# Substitutions in a nanobody against a Streptomyces carrier domain-containing protein

The target is a carrier domain-containing protein from Streptomyces, possibly a single domain of it.

Target sequence: MSVTDVVRRVLPEDRAGALSGPDQELRDLGLGSLELVGLLVAIEDAFSVRLPADVMHQATFRSVRTLTAALRTATEAEDPHARPR

Starting nanobody, numbered sequentially along the chain: EVQLVESGGGLVKPGGSLRLSCAASGFISDRQLLAWFRQAPGKEREFVSAIFWFGLTDYARSVKGRFTISRDNAKNSLYLQMNSLRAEDTAVYYCAAFEYIRGGGRKKLTLYWGQGTLVTVSS

Predicted complex (target, then binder):
């Protein structure tokens, strides 16, 4: 399951189809703070990770591209022997 | 169980300031989105402001630049500094917590509400 798929699930259904590429501004599609907390739950569940606080800032959640970059950084920093699925 | 108790409401003149507090207890995680909502007479409850456990803040357009949300994690307290108050800010203000719990292979988000504190802005 891709980052894009997870984001589409969290967005309002009438806005999810407007997610057209990795640089699309998610806030313009209705990603407010309530949607963002749901996104964090969904992302951490789908990818079995804990996003560290130092990657959690406003720019991180701007688009699928920025979120994917933060997720890749978090998974590379994890101890692979301590984080079974 | 989680309890949220608001205080600091009162009567204030237009252009005045007021500081709301919310004392929280009973959280079992260190991850909560803390928020203020308000409900004016005859209207639905509306979002005012929120602050994440990692410090990111958000504001309703109608209050941005006038209200400031903050939290003190050592005291488990949430605050709302309200400046340049207007008659349309009159409402019951509610503290809310969206607690994100990770454990047992399950993740969940639980919503808690306070009892509310009345803010009246009137000449």
């Amino acid at each position: 399951m891709s980052v894009t798929d997870v984001v589409r699930r969290v967005l309002p259904e009438d806005r999810a189809g407007a997610l057209s590429g990795p640089d699309q501004e998610l806030r313009d599609l209705g990603l407010g703070s309530l949607e963002l907390v749901g996104l964090l739950v969904a992302i951490e569940d789908a990818f079995s990770v804990r996003l560290p606080a130092d990657v959690m800032h406003q720019a991180t959640f701007r688009s699928v591209r920025t979120l994917t970059a933060a997720l890749r950084t978090a998974t590379e920093a994890e101890d692979p022997h301590a984080r079974p699925r | 169980e989680v309890q949220l108790v608001e205080s600091g409401g009162g009567l204030v003149k237009p252009g005045g300031s007021l500081r709301l507090s919310c004392a929280a207890s009973g959280f079992i995680s260190d991850r909560q989105l803390l928020a203020w909502f308000r409900q004016a007479p005859g209207k639905e409850r509306e979002f005012v402001s929120a602050i994440f456990w990692f410090g990111l803040t958000d504001y309703a357009r109608s209050v941005k630049g006038r209200f400031t949300i903050s939290r003190d994690n050592a005291k488990n307290s949430l605050y709302l500094q309200m400046n340049s108050l207007r008659a349309e800010d009159t409402a019951v203000y509610y503290c809310a917590a969206f607690e994100y719990i990770r454990g047992g292979g399950r993740k969940k988000l639980t919503l808690y509400w306070g009892q509310g504190t009345l803010v009246t802005v009137s000449s």

Every structure and binding outcome here comes from computation, not from experiment.

## Step 1: p.Lys107Tyr

With p.Lys107Tyr in CDR3, predicted affinity falls below that of the starting design. The lysine lies against target Glu44 and Asp45 and forms a salt bridge with Asp45, whereas the tyrosine finds no lasting partner. A charge pair appears to be lost with nothing in exchange, and the starting design is kept.

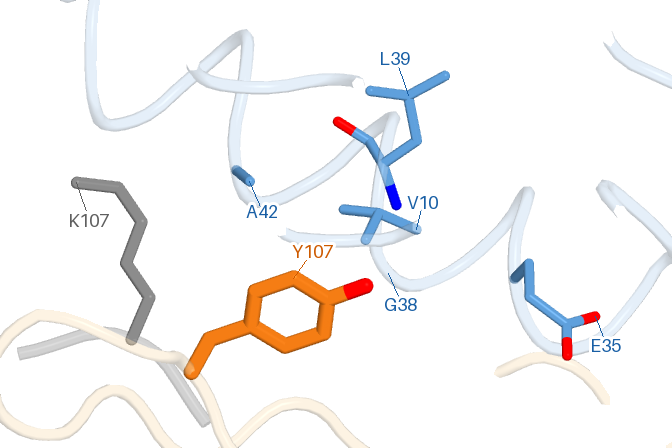
Close-up of p.Lys107Tyr with the old binder laid onto the new pose, showing the old side chain in gray, the new one in orange and target residues, including Glu35, Gly38 and Leu39, in blue. Only one of the repeated predictions is pictured each time, with dashes for its possible hydrogen bonds; the text counts only contacts that most of the models share.

## Step 2: p.Asp58His

The CDR2 substitution p.Asp58His is predicted to impair binding severely. Binder Asp58 forms a salt bridge with target Arg27 and hydrogen bonds to both the backbone and side chain of target Ser33. With histidine, the nanobody cannot be placed reliably, perhaps because a larger, mostly neutral ring cannot reproduce the carboxylate's bonds. Aspartate stays.

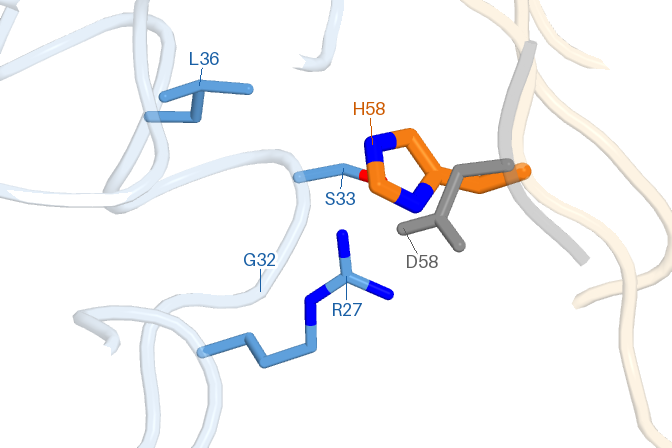
The site of p.Asp58His, with target Arg27, Gly32, Ser33 and Leu36.

## Step 3: p.Lys107Pro

Predicted affinity rises with p.Lys107Pro. Proline gives up the lysine's salt bridge but still rests against target Glu44 and Asp45, and it adds Val41. Neighbouring binder Arg106 now pairs with Asp45, while binder Asp30 loses its salt bridge to target Arg50. Proline may hold CDR3 in a shape that fits this helix and lets the arginine supply the charge. This variant becomes the best design so far.

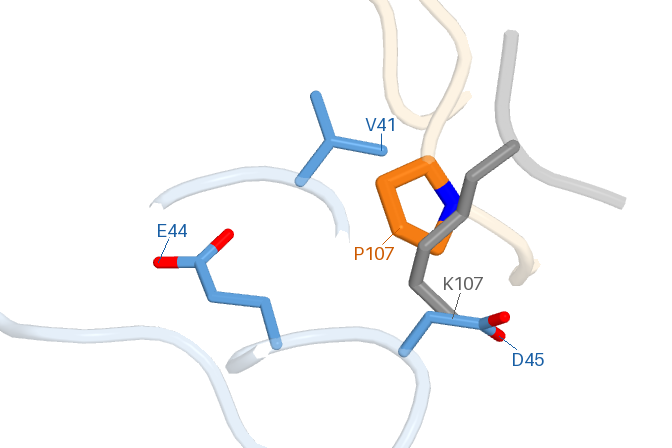
The p.Lys107Pro substitution beside target Val41, Glu44 and Asp45.

## Step 4: p.Asp58Ser

Adding p.Asp58Ser makes predicted affinity fall sharply, and it is discarded. In the best design so far, binder Asp58 bonds to target Ser33 without the Arg27 salt bridge. The serine variant has no dependable binding mode. Since both a larger and a smaller polar residue fare badly, the carboxylate's particular fit to Ser33 probably matters.

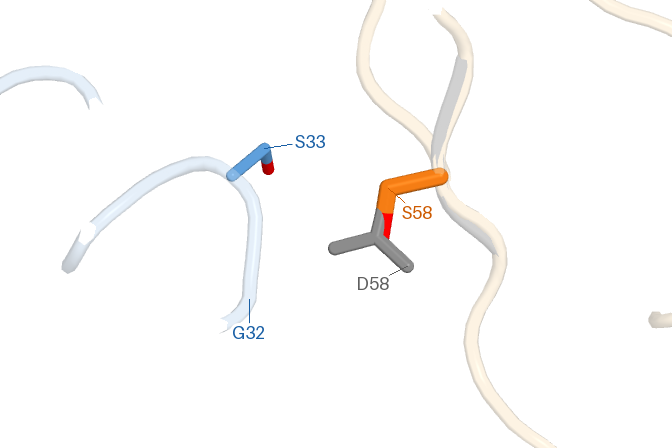
The p.Asp58Ser variant laid onto the earlier design's pose, with target Gly32 and Ser33.

## Step 5: p.Arg102Tyr

In CDR3, p.Arg102Tyr is predicted to improve binding. The arginine pairs with target Glu44 but also brings a positive charge close to target Arg50. Tyrosine hydrogen bonds to Glu44 and lies against Arg50, plausibly keeping both partners without the repulsion. Binder Tyr100 also gains a hydrogen bond to the backbone of target Leu40. Tyr102 is carried forward with Pro107.

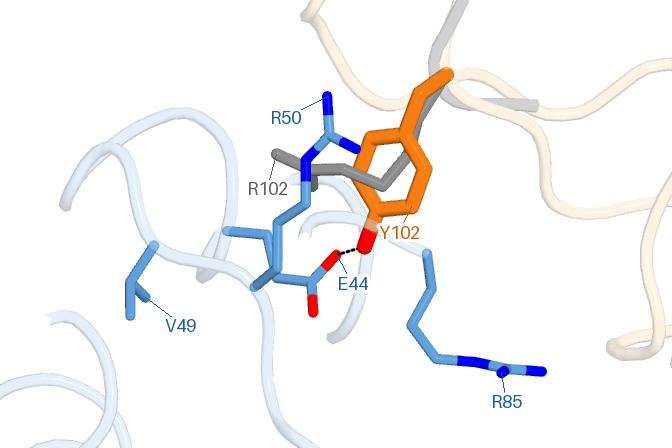
View of p.Arg102Tyr with target Glu44, Val49, Arg50 and Arg85.

## Step 6: p.Trp53Asn + p.Pro107Tyr

Together, p.Trp53Asn + p.Pro107Tyr cause a large fall in predicted affinity. Beforehand, Trp53 in CDR2 touches target Leu40, and Pro107 sits against target Val41, Glu44 and Asp45. The variant's placement is too uncertain to assign new contacts. Tyrosine at 107 is already unfavorable in step 1, but its share of this loss is unknown. Neither substitution is kept.

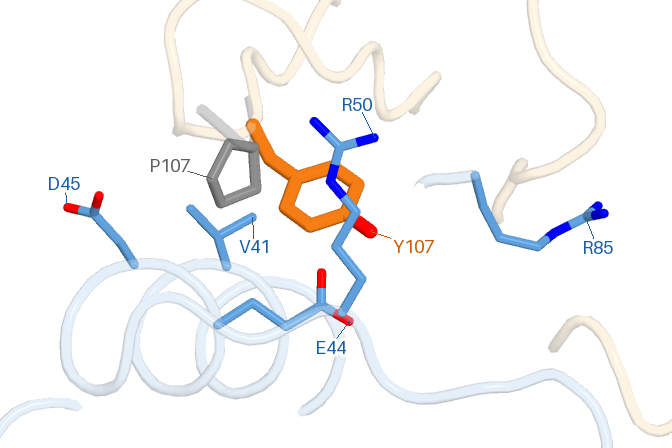
The p.Pro107Tyr site, with the variant laid onto the earlier design's pose near target Val41, Glu44 and Asp45.

## Step 7: p.Ala50Thr

Predicted affinity falls steeply with p.Ala50Thr in CDR2. Binder Ala50 only grazes target Ser33, while threonine presses against it and adds a hydrogen bond. Binder Asp58 also regains its salt bridge to target Arg27. These apparent gains do not explain the result, a reminder that extra contacts need not make a better design. Alanine is retained.

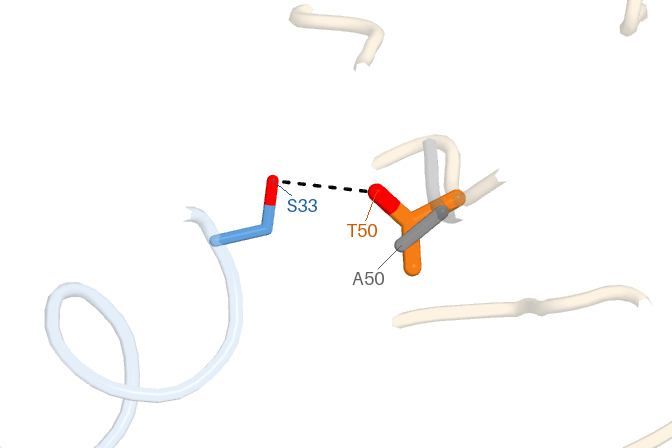
The p.Ala50Thr substitution next to target Ser33.

## Step 8: p.Ile28Thr + p.Trp53Asn

The pair p.Ile28Thr + p.Trp53Asn is predicted to impair binding greatly and is set aside. Ile28 in CDR1 has no persistent target contact, whereas binder Trp53 meets target Leu40. No trustworthy arrangement emerges for the variant. Losing the tryptophan's broad nonpolar surface is a plausible cause, although Ile28 could matter by supporting its own loop.

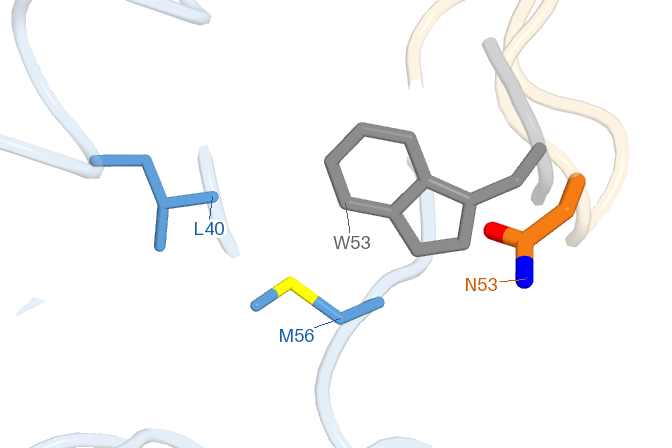
Close-up of p.Trp53Asn with target Leu40 and Met56.

## Step 9: p.Pro107Tyr + p.Leu109Pro

With p.Pro107Tyr + p.Leu109Pro, predicted affinity falls far below the best design so far. Binder Leu109 covers target Val37 and Val41, and Pro107 continues along the same helix to Asp45. The variant cannot be positioned with confidence. Removing one proline and introducing another may reshape CDR3, but the two effects cannot be separated. Both are dropped.

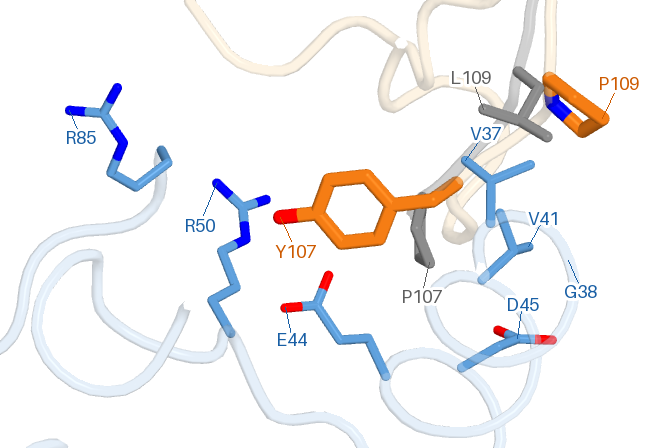
The p.Pro107Tyr + p.Leu109Pro variant laid onto the earlier design's pose, with target residues including Val37, Val41, Glu44 and Asp45.

## Step 10: p.Leu33His + p.Tyr102Trp

Combining p.Leu33His + p.Tyr102Trp is predicted to impair binding heavily. In CDR1, histidine keeps the leucine's contacts with target Ser33 and Val37. Tryptophan lies against target Glu44, Val49 and Arg50 but lacks the tyrosine's hydrogen bond to Glu44.

Elsewhere, binder Arg31 approaches the like charge of target Arg50 and binder Tyr100 loses its bond to the target Leu40 backbone, though binder Asp58 pairs with target Arg27. Lost hydrogen bonds, repulsion and a polar ring against valine could each contribute. The pair is not adopted.

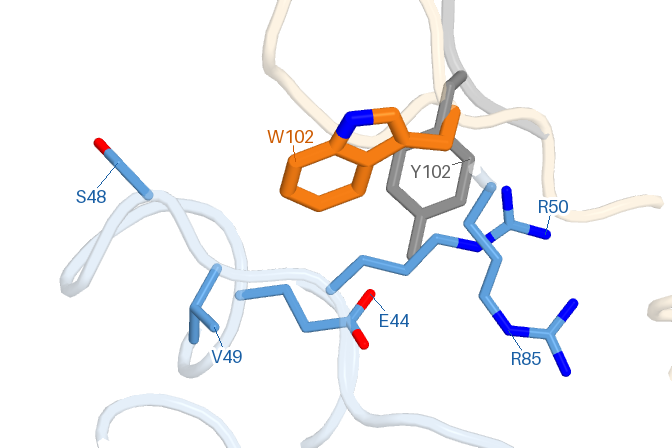
View of p.Tyr102Trp with target Glu44, Ser48, Val49, Arg50 and Arg85.

## Step 11: p.Asp30Asn

Predicted affinity is essentially unchanged by p.Asp30Asn in CDR1. The aspartate's salt bridge to target Arg50 disappears in step 3, and neither side chain now holds a stable contact, which fits an indifference to charge here. Binder Leu33 picks up target Leu34 without evident benefit, so Asp30 remains.

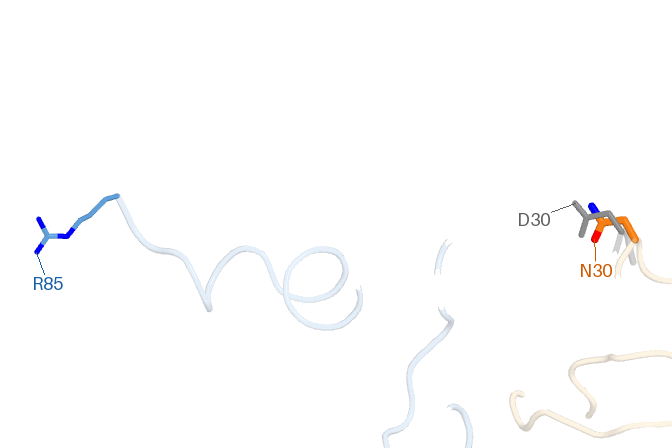
The site of p.Asp30Asn, with target Arg85.

## Step 12: p.Leu33Asn + p.Arg106Asn

A steep fall in predicted affinity follows p.Leu33Asn + p.Arg106Asn. The substitutions remove a CDR1 leucine that rests on target Ser33 and Val37, and the CDR3 arginine that pairs with target Asp45. The resulting complex is too uncertain to interpret. Lost nonpolar packing, the lost charge or both may be responsible, and both original residues stay.

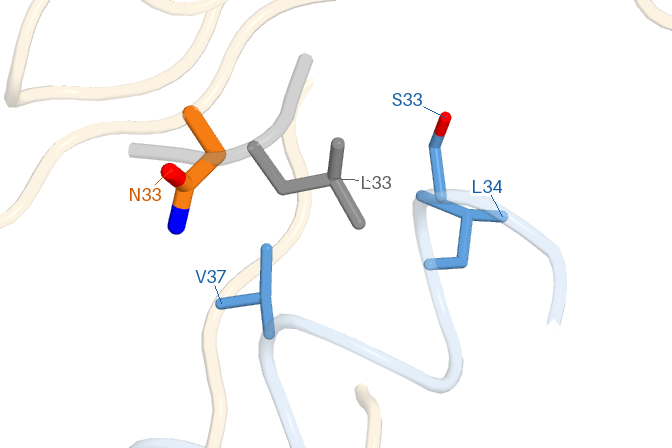
The p.Leu33Asn substitution beside target Ser33, Leu34 and Val37.

## Step 13: p.Tyr100Phe + p.Leu109Val

The CDR3 pair p.Tyr100Phe + p.Leu109Val is predicted to improve binding. Without its hydroxyl, residue 100 gives up hydrogen bonds to target Glu44 and the Leu40 backbone, and its ring contacts shift from Leu40, Val41 and Glu44 to Val37, Leu40 and Val41. The shorter Val109 keeps target Val37 but no longer reaches Val41.

Binder Trp53 moves from target Leu40 to Met56, framework Phe47 gains target Leu34, and binder Arg31 settles against target Arg50. A wholly nonpolar ring may suit this hydrophobic helix face, but neither substitution is tested alone. Both enter the best design so far.

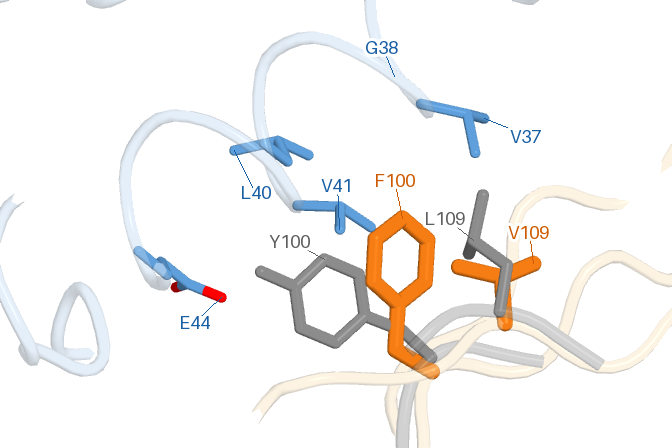
Close-up of p.Tyr100Phe + p.Leu109Val with target Val37, Gly38, Leu40, Val41 and Glu44.

## Step 14: p.Phe54Met

On introducing p.Phe54Met in CDR2, predicted affinity falls a long way. The phenylalanine nestles against target Met56, His57 and Phe61, while the methionine variant yields no convincing bound arrangement. Methionine is also nonpolar, so this patch seems to need the flat, rigid shape of a ring as well. Phe54 is kept.

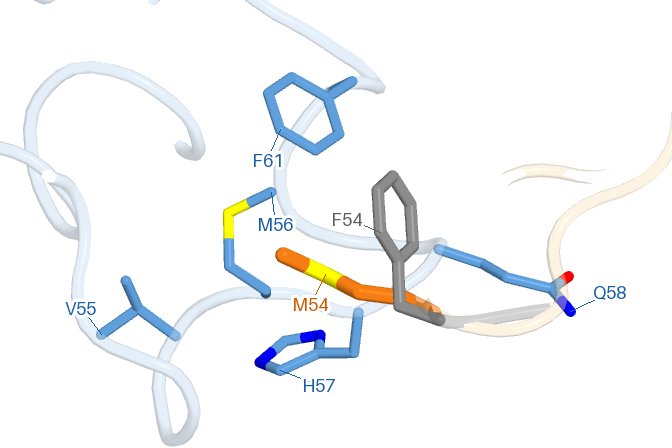
The p.Phe54Met variant laid onto the earlier design's pose, with target residues including Met56, His57 and Phe61.

## Step 15: p.Trp53Thr + p.Phe100Ile

The substitutions p.Trp53Thr + p.Phe100Ile are predicted to impair binding. Threonine loses the tryptophan's contact with target Met56, and isoleucine holds target Leu40 and Val41 but misses Val37. Binder Leu56 gains target Leu36, apparently too little to compensate. The smaller side chains probably cover less hydrophobic surface, though either could dominate the loss. Neither goes forward.

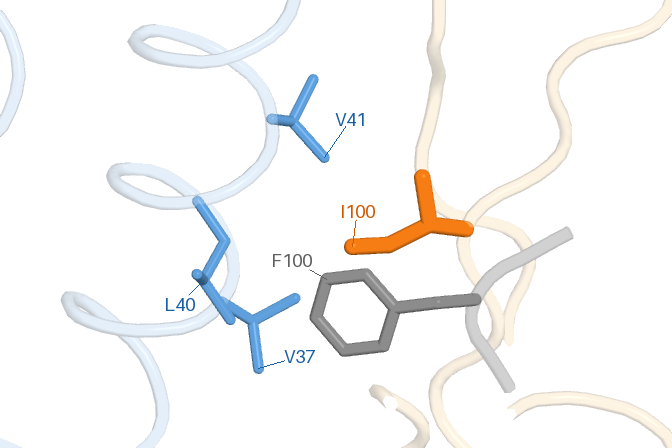
View of p.Phe100Ile with target Val37, Leu40 and Val41.

## Step 16: p.Phe54Val + p.Pro107His

Predicted affinity falls drastically with p.Phe54Val + p.Pro107His, which is rejected. It replaces both the ring facing target Met56, His57 and Phe61 and the proline facing target Val41, Glu44 and Asp45. No reliable placement results. Earlier steps suggest that both positions are sensitive, so the loss cannot be assigned to one.

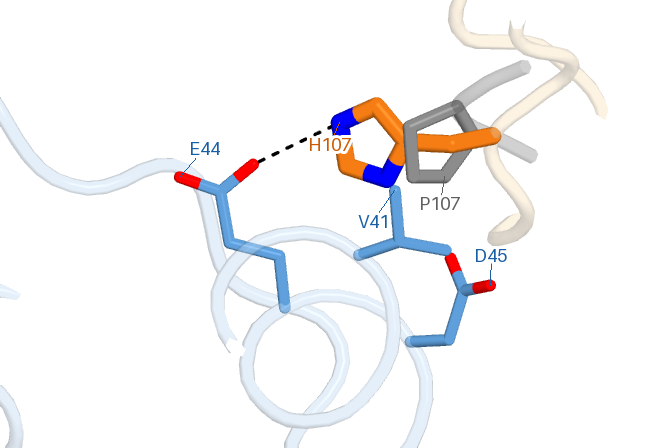
The site of p.Pro107His, with target Val41, Glu44 and Asp45.

## Step 17: p.Gly55His

In CDR2, p.Gly55His is predicted to impair binding severely. The glycine makes a backbone hydrogen bond with target Gln58, and the histidine variant has no well-defined position on the target. Glycine may permit a turn that histidine strains, or there may be no room for a side chain. Gly55 stays.

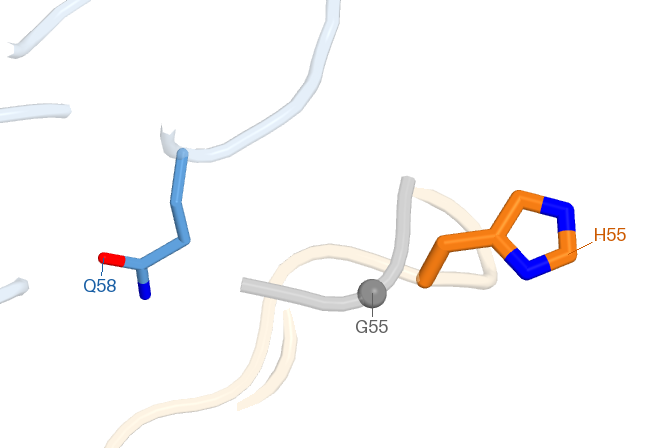
The p.Gly55His substitution next to target Gln58.

## The final design

The best design overall comes from step 13 and carries p.Tyr100Phe + p.Arg102Tyr + p.Lys107Pro + p.Leu109Val, all in CDR3. Its predicted binding is far better than that of the starting nanobody, and its interface is modelled with moderate confidence.

Final sequence: EVQLVESGGGLVKPGGSLRLSCAASGFISDRQLLAWFRQAPGKEREFVSAIFWFGLTDYARSVKGRFTISRDNAKNSLYLQMNSLRAEDTAVYYCAAFEFIYGGGRPKVTLYWGQGTLVTVSS

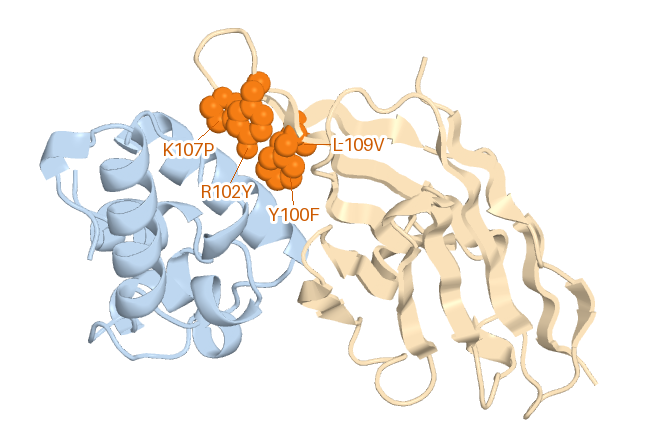
The whole final complex, with the target in pale blue, the binder in pale orange and side chains that differ from the start as orange spheres.

## What this target wants from a binder

The predictions favor nonpolar cover for the target helix bearing Leu34, Leu36, Val37, Leu40 and Val41. The binder supplies it through Leu33, Phe52, Phe98, Phe100 and Val109, helped by framework Phe37 and Phe47, although several of these are never varied. Around target Met56, His57 and Phe61, the preference is for aromatic residues at binder positions 53 and 54, most clearly Phe54, followed by glycine at 55.

Among polar contacts, the predictions favor binder Asp58 against target Ser33, with a small alanine nearby at binder position 50. Where target Glu44 and Arg50 lie together, a neutral, hydrogen-bonding tyrosine at 102 does better than arginine. A compact proline suits 107, with binder Arg106 providing the countercharge for target Asp45.

The changes to avoid, on these predictions, are replacing Asp58, enlarging Ala50 or Gly55, trading interface aromatics for smaller or flexible side chains, and placing a bulky ring at 107. Polar residues at binder position 33, tryptophan at 102 and proline at 109 also look unfavorable, but appear only alongside other substitutions.